The target was a PTS system sorbose subfamily IIB component from Bacillota: MMINLIRCDDRLIHGQCMTRLVQHYFIKNIIVIDEFTATNPAMKYVVEKIAMPGMKNEVYTIDQAAAPIREAVNSKTGTMIVFRFPTIARALFDQVPELPKSLMIGPVQKRDDTITVQDGTYLTRSEIDDLDYLDAKGIEIFFQVVPDMKRIEFKEFKNKIK

The starting binder was a nanobody: QVQLVETGGGLVQAGGSLRLSCAASGNISSIDIYGWFRQAPGKQRELVAAINEAGNKYYADSVKGRFTISRDNTKGSVYLQMNSLKPEDTAVYYCAAFDLSARGGWSVYWGRGTQVTVSS

The site combined a largely nonpolar helical face of the target, including Met43, Val46 and Ile50, with loops bearing Arg11, His14 and Arg84. All three binder CDRs took part. Numbering is sequential along each chain, not by an antibody scheme. All structures and binding outcomes were computed, not measured.

## Leu100 to Thr, Ser101 to Gln

In CDR3, Leu100 lay against target His14 and Met43 and hydrogen-bonded through its backbone to Arg84, which binder Ser101 grazed. Swapping in Thr and Gln was predicted to leave binding about unchanged. Thr100 lost target His14 but kept Met43 and the backbone bond, perhaps the essential contacts. Neither mutation was retained.

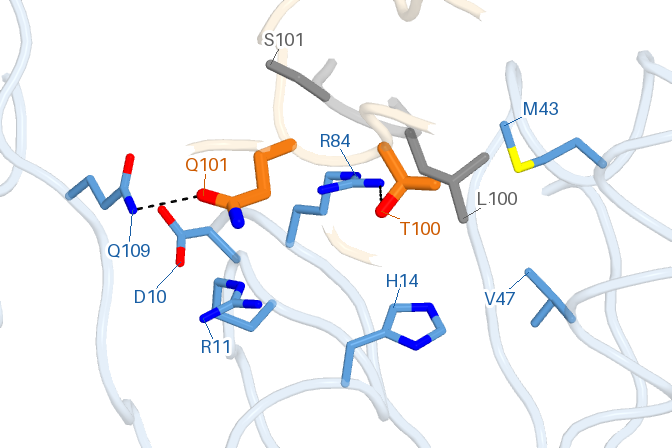
Leu100 to Thr and Ser101 to Gln near target Met43 and Arg84, with old side chains gray, new ones orange and target residues blue. The close-ups each come from a single predicted structure, whose polar contacts are dashed; the text goes by what most predictions agree on, which may be fewer bonds.

## Glu53 to Asp

Glu53 in CDR2 formed a salt bridge with target Arg11. Compared with the starting design, the Asp variant ranked higher for predicted binding and was carried forward. Asp53 gave up the bridge and hydrogen-bonded to target His14 and the Gly15 backbone. The shorter side chain probably let CDR2 settle against this loop.

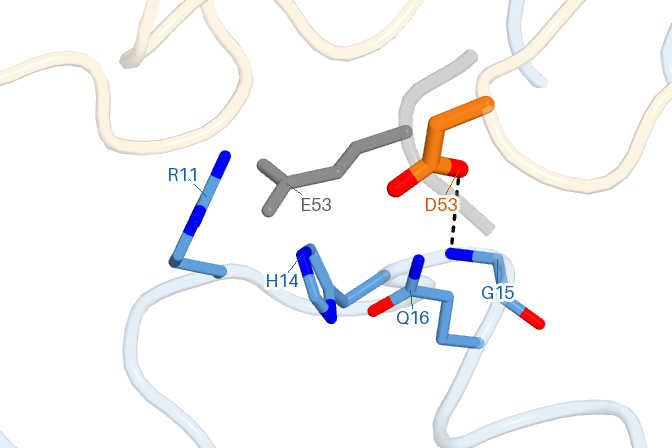
Glu53 to Asp near target Arg11, His14 and Gly15.

## Ala54 to Ile

Ala54 in CDR2 rested on target Gly15. Mutation to Ile made no clear difference to modelled binding and was set aside. Ile54 also reached target Gln16, and binder Asn56 bonded to the target's Ile50 backbone, apparently without net benefit.

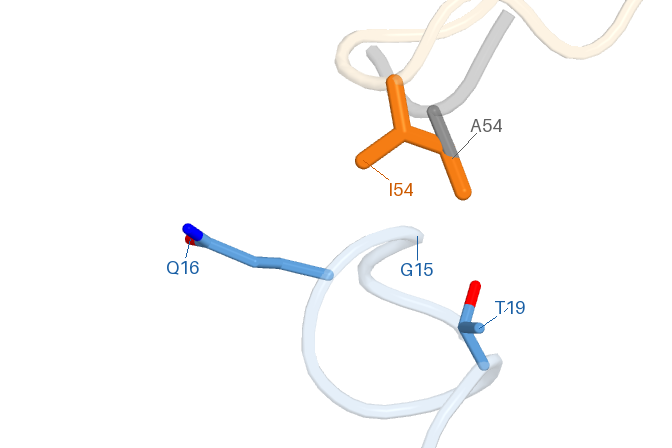
Ala54 to Ile near target Gly15 and Gln16.

## Trp106 to Pro

Trp106 in CDR3 had initially touched target Phe36, Asn40 and Met43, but by now held no stable contact. Substituting Pro gave a stronger predicted binder, which became the best design so far. Pro106 packed against target Phe36 and Met43, and binder Ala102 reached target Phe85. The compact ring may have suited this nonpolar patch while stiffening the loop.

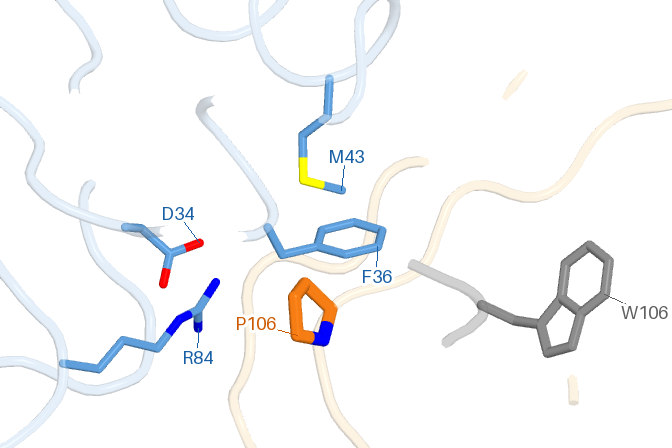
Trp106 to Pro near target Phe36 and Met43, with the old binder laid onto the new pose.

## Val108 to Thr

Val108 in CDR3 lay against target Met43. Benchmarked against the best design so far, the Thr variant ranked about equally for predicted binding and was not kept. Thr108 only brushed target Asn40 and Met43, suggesting that close packing here was dispensable.

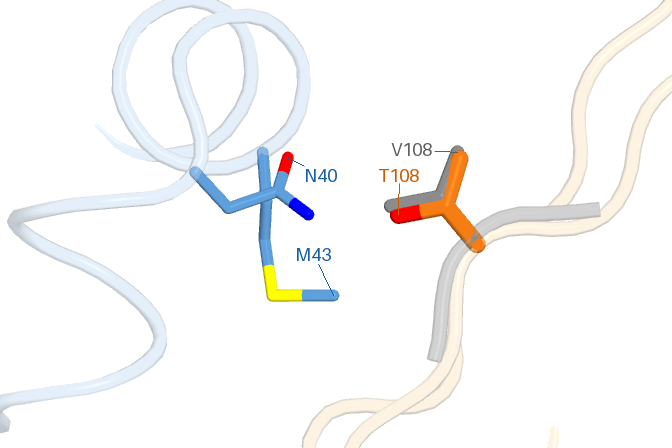
Val108 to Thr near target Asn40 and Met43.

## Asp32 to Asn, Tyr58 to Arg

Asp32 in CDR1 formed a salt bridge with target Arg11, and Tyr58 in CDR2 leaned on target Lys49. Together, the mutations were predicted to make the nanobody bind far worse. Neutral Asn32 lost the bridge, while Arg58 bonded to the Lys49 backbone but brought positive charge beside a lysine. Either change could have been responsible.

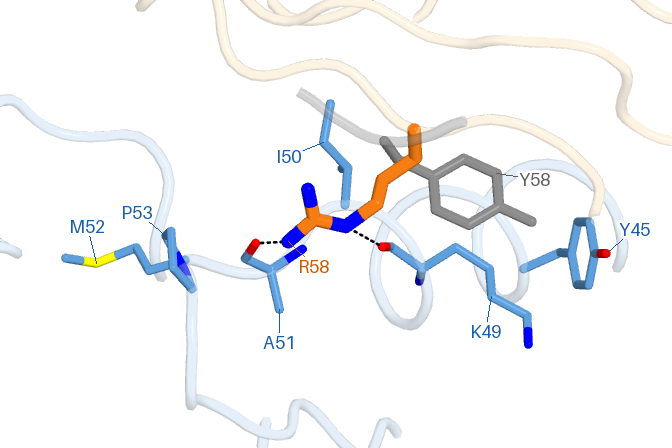
Tyr58 to Arg near target Lys49 and Ile50.

## Asn52 to Tyr, Arg103 to Tyr

Asn52 in CDR2 touched target Ile50, and Arg103 in CDR3 hydrogen-bonded to target Gln109. Introducing both tyrosines left a weaker predicted binder. Tyr52 gained bonds to the target backbone at Ile13 and Gly15, while Tyr103 exchanged its Gln109 bond for contact with target Phe85. That lost bond or crowding in CDR2 may have outweighed the gains.

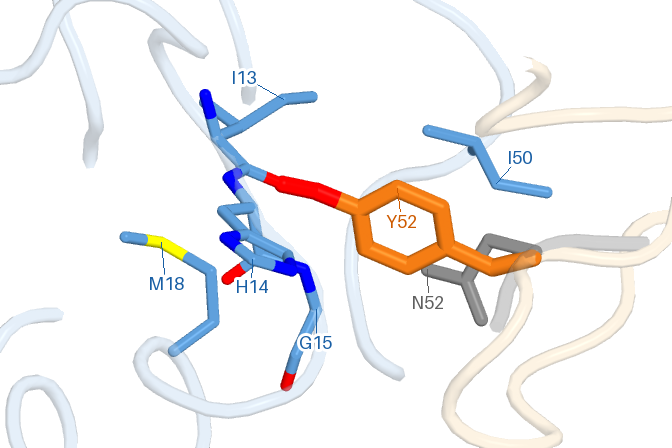
Asn52 to Tyr near target Ile13, Gly15 and Ile50.

## Ile33 to Glu

Ile33 in CDR1 packed against target Val46. The Glu variant ranked far below the best design so far for predicted binding. Glu33 lay among target His14, Val46 and Ile50 without a salt bridge, and binder residues 53 and 54 lost their hold on target Gly15. Burying a carboxylate in such nonpolar surroundings was probably costly.

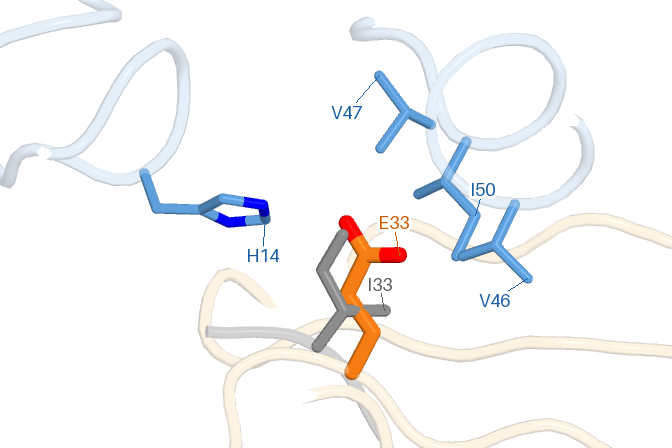
Ile33 to Glu near target His14, Val46 and Ile50.

## Ile51 to Pro, Asn56 to Phe

Both CDR2 residues lightly touched target Ile50, and Asn56 also grazed target Met52. The paired mutations made modelled binding much worse. Phe56 reached target Pro53, whereas binder Pro51 had no lasting contact. Proline lacks a backbone NH and may have distorted the strand entering CDR2, although its effect was not isolated.

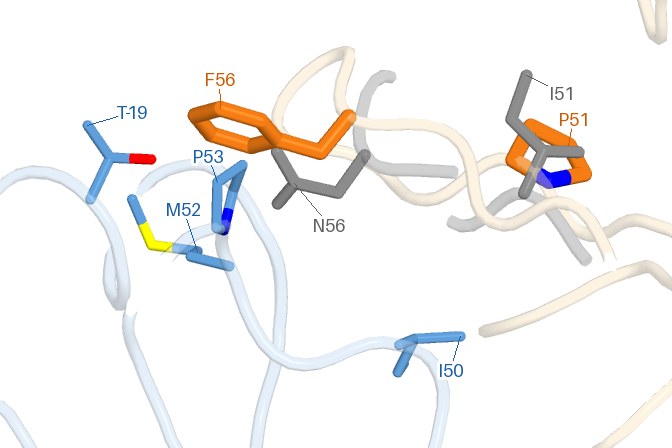
Ile51 to Pro and Asn56 to Phe near target Ile50 and Pro53.

## Ser101 to Gln

Ser101 in CDR3 skimmed target Asp10, Arg11 and Arg84. Swapping in Gln alone gave an equally good predicted binder, which was not adopted. Gln101 hydrogen-bonded to target Asp10 and Gln109, but these bonds may merely have replaced bonds to water.

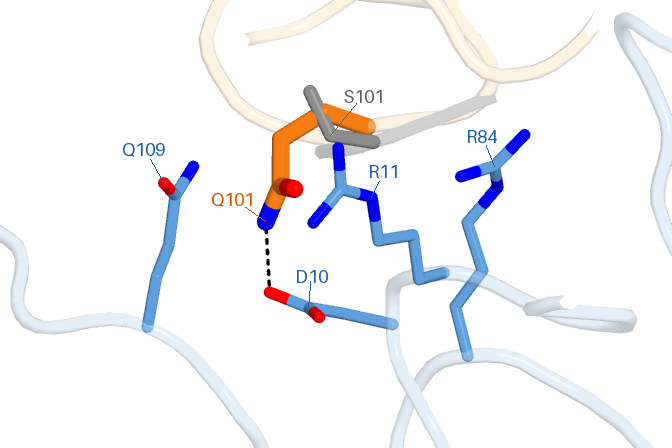
Ser101 to Gln near target Asp10 and Gln109.

## Ser107 to Lys

Ser107 in CDR3 had only glancing contact with target Phe36 and Met43. Against the best design so far, the Lys variant ranked about level for predicted binding and was dropped. Lys107 just reached Met43, so its charge probably remained in solvent.

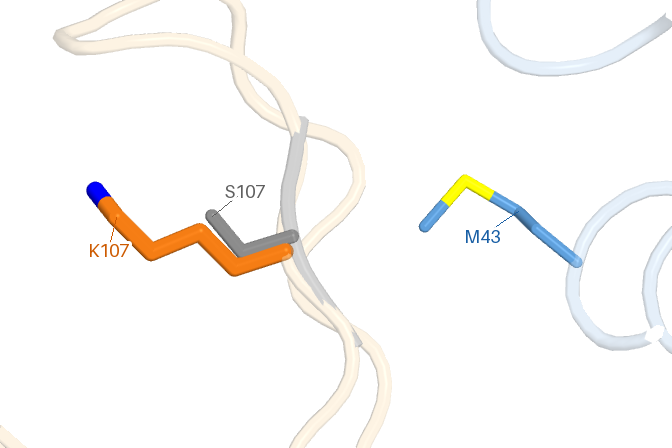
Ser107 to Lys near target Met43.

## Ala54 to Ile, Asp99 to Arg

Ala54 still rested on target Gly15, while Asp99 in CDR3 brushed target Met43. The mutations were predicted to make the nanobody bind better, and both were carried forward. Ile54 covered target Gly15 and Gln16, and binder Asn56 bonded to the target backbone at Ile50 and Ala51. Arg99 remained peripheral, so its contacts offered no explanation. Ile54 alone had been neutral before Pro106 was introduced, so the gain could have come from Arg99 or from the combination.

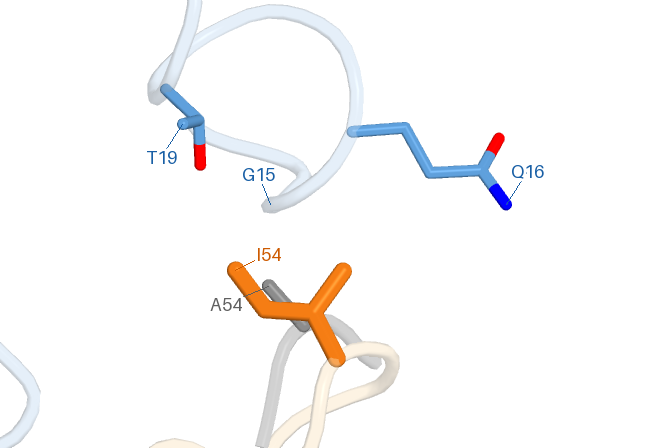
Ala54 to Ile near target Gly15, Gln16 and Thr19.

## Asp53 to Phe, Pro106 to Leu

Asp53 hydrogen-bonded to the target's Gly15 backbone, and Pro106 sat against target Phe36 and Arg84. Substituting Phe and Leu produced a far weaker predicted binder. Phe53 touched target Gln16 but could not keep the bond, and binder Asn56 lost both of its bonds to the target backbone. Leu106 met target Phe36, Asn40 and Met43. A displaced CDR2, a looser CDR3 or both could explain the decline.

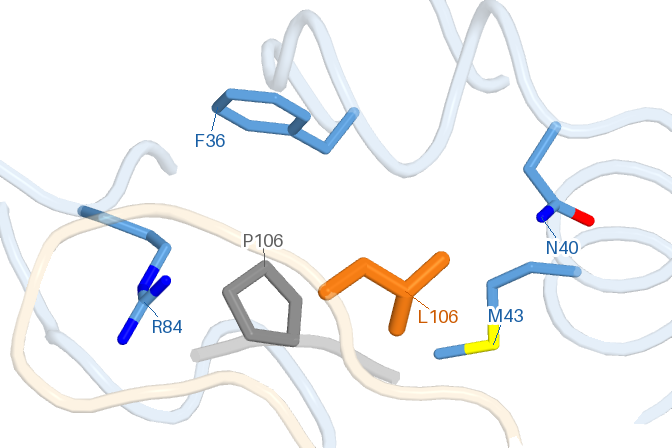
Pro106 to Leu near target Phe36, Asn40 and Met43.

## Tyr58 to Ile, Leu100 to Phe

Tyr58 leaned on target Lys49, while Leu100 contacted target Met43 and the Arg84 residue, the latter through its own backbone. The double variant ranked far below the best design so far for predicted binding. Ile58 touched target Lys49 and Ile50, and Phe100 added target His14 and Val47. However, the binder's framework Leu47 parted from target Val46 and Lys49, and binder Asp53 lost its hydrogen bond, suggesting that the nanobody had shifted.

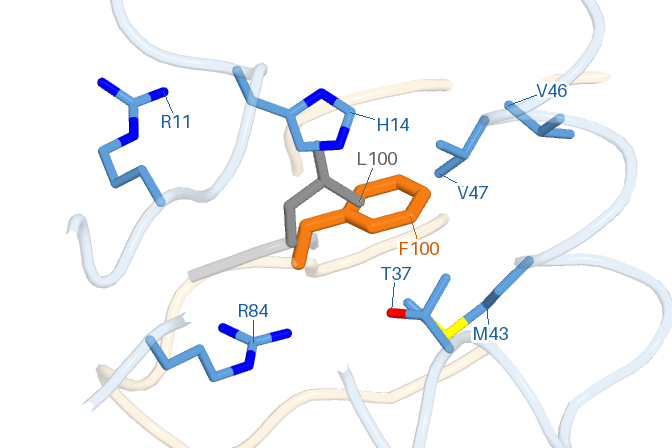
Leu100 to Phe near target His14, Met43 and Val47.

## Leu100 to Phe

Leu100, beside target Met43 and Arg84, was next mutated alone. Phe was predicted to make the nanobody bind worse, though less severely than the preceding pair, implying that Ile58 had added to that loss. The ring again reached target His14 and Val47, but binder Ile54 left target Gly15, and binder Asn56 lost its bonds to the target backbone. Since the smaller Thr had been tolerated earlier, excess bulk was a plausible cause.

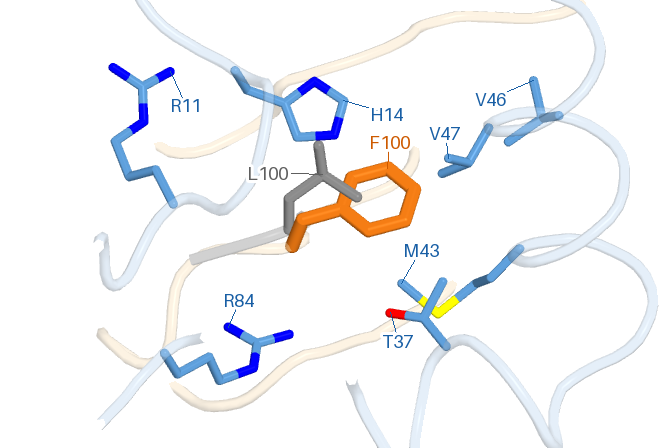
Leu100 to Phe near target Met43, Val47 and Arg84.

## Phe98 to Tyr

Phe98 in CDR3 packed against target Ala42, Met43 and Val46. Swapping in Tyr left a much weaker predicted binder. Tyr98 lost Ala42, and binder Asn56 again lost its bonds to the target backbone. The added hydroxyl probably found neither room nor a polar partner on this helix.

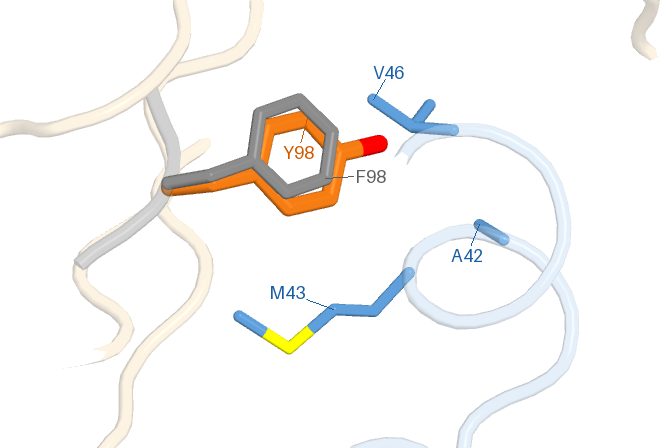
Phe98 to Tyr near target Ala42, Met43 and Val46.

## The resulting design

The best design overall carried Glu53 to Asp, Ala54 to Ile, Asp99 to Arg and Trp106 to Pro. It ranked far above the start for predicted binding, with a confidently modelled interface.

Its sequence was: QVQLVETGGGLVQAGGSLRLSCAASGNISSIDIYGWFRQAPGKQRELVAAINDIGNKYYADSVKGRFTISRDNTKGSVYLQMNSLKPEDTAVYYCAAFRLSARGGPSVYWGRGTQVTVSS

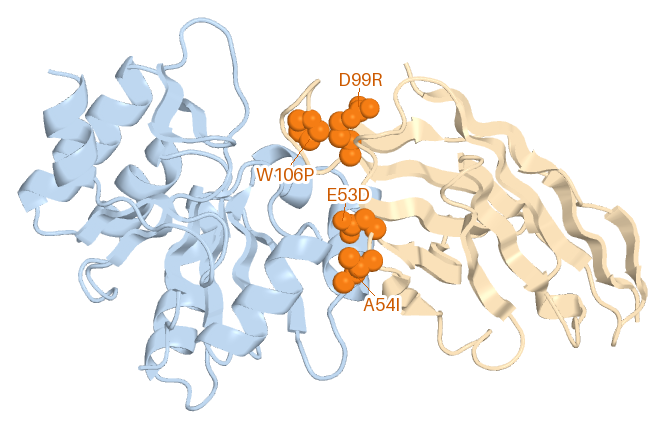
The whole final complex, with the target pale blue, the binder pale orange and side chains differing from the start as orange spheres.

Against the helical face around target Met43 and Val46, the predictions favored closely fitting nonpolar binder residues: Ile33, Phe98 and a side chain smaller than Phe at position 100, with compact Pro106 beside target Phe36. In CDR2 they favored the short, polar Asp53 bonded to the target's Gly15 backbone. Ile54 and Arg99 were favored as a pair, with Asn56 then bonding to the target backbone. Binder Asp32 opposite target Arg11 and binder Tyr58 against target Lys49 also appeared worth preserving, although neither was mutated alone.

Binder positions 101, 107 and 108 tolerated the polar substitutions tried. The predictions argued against a negative charge at binder position 33, a hydroxyl on the ring at 98 and aromatic bulk at 100, even where the new side chain touched more of the target.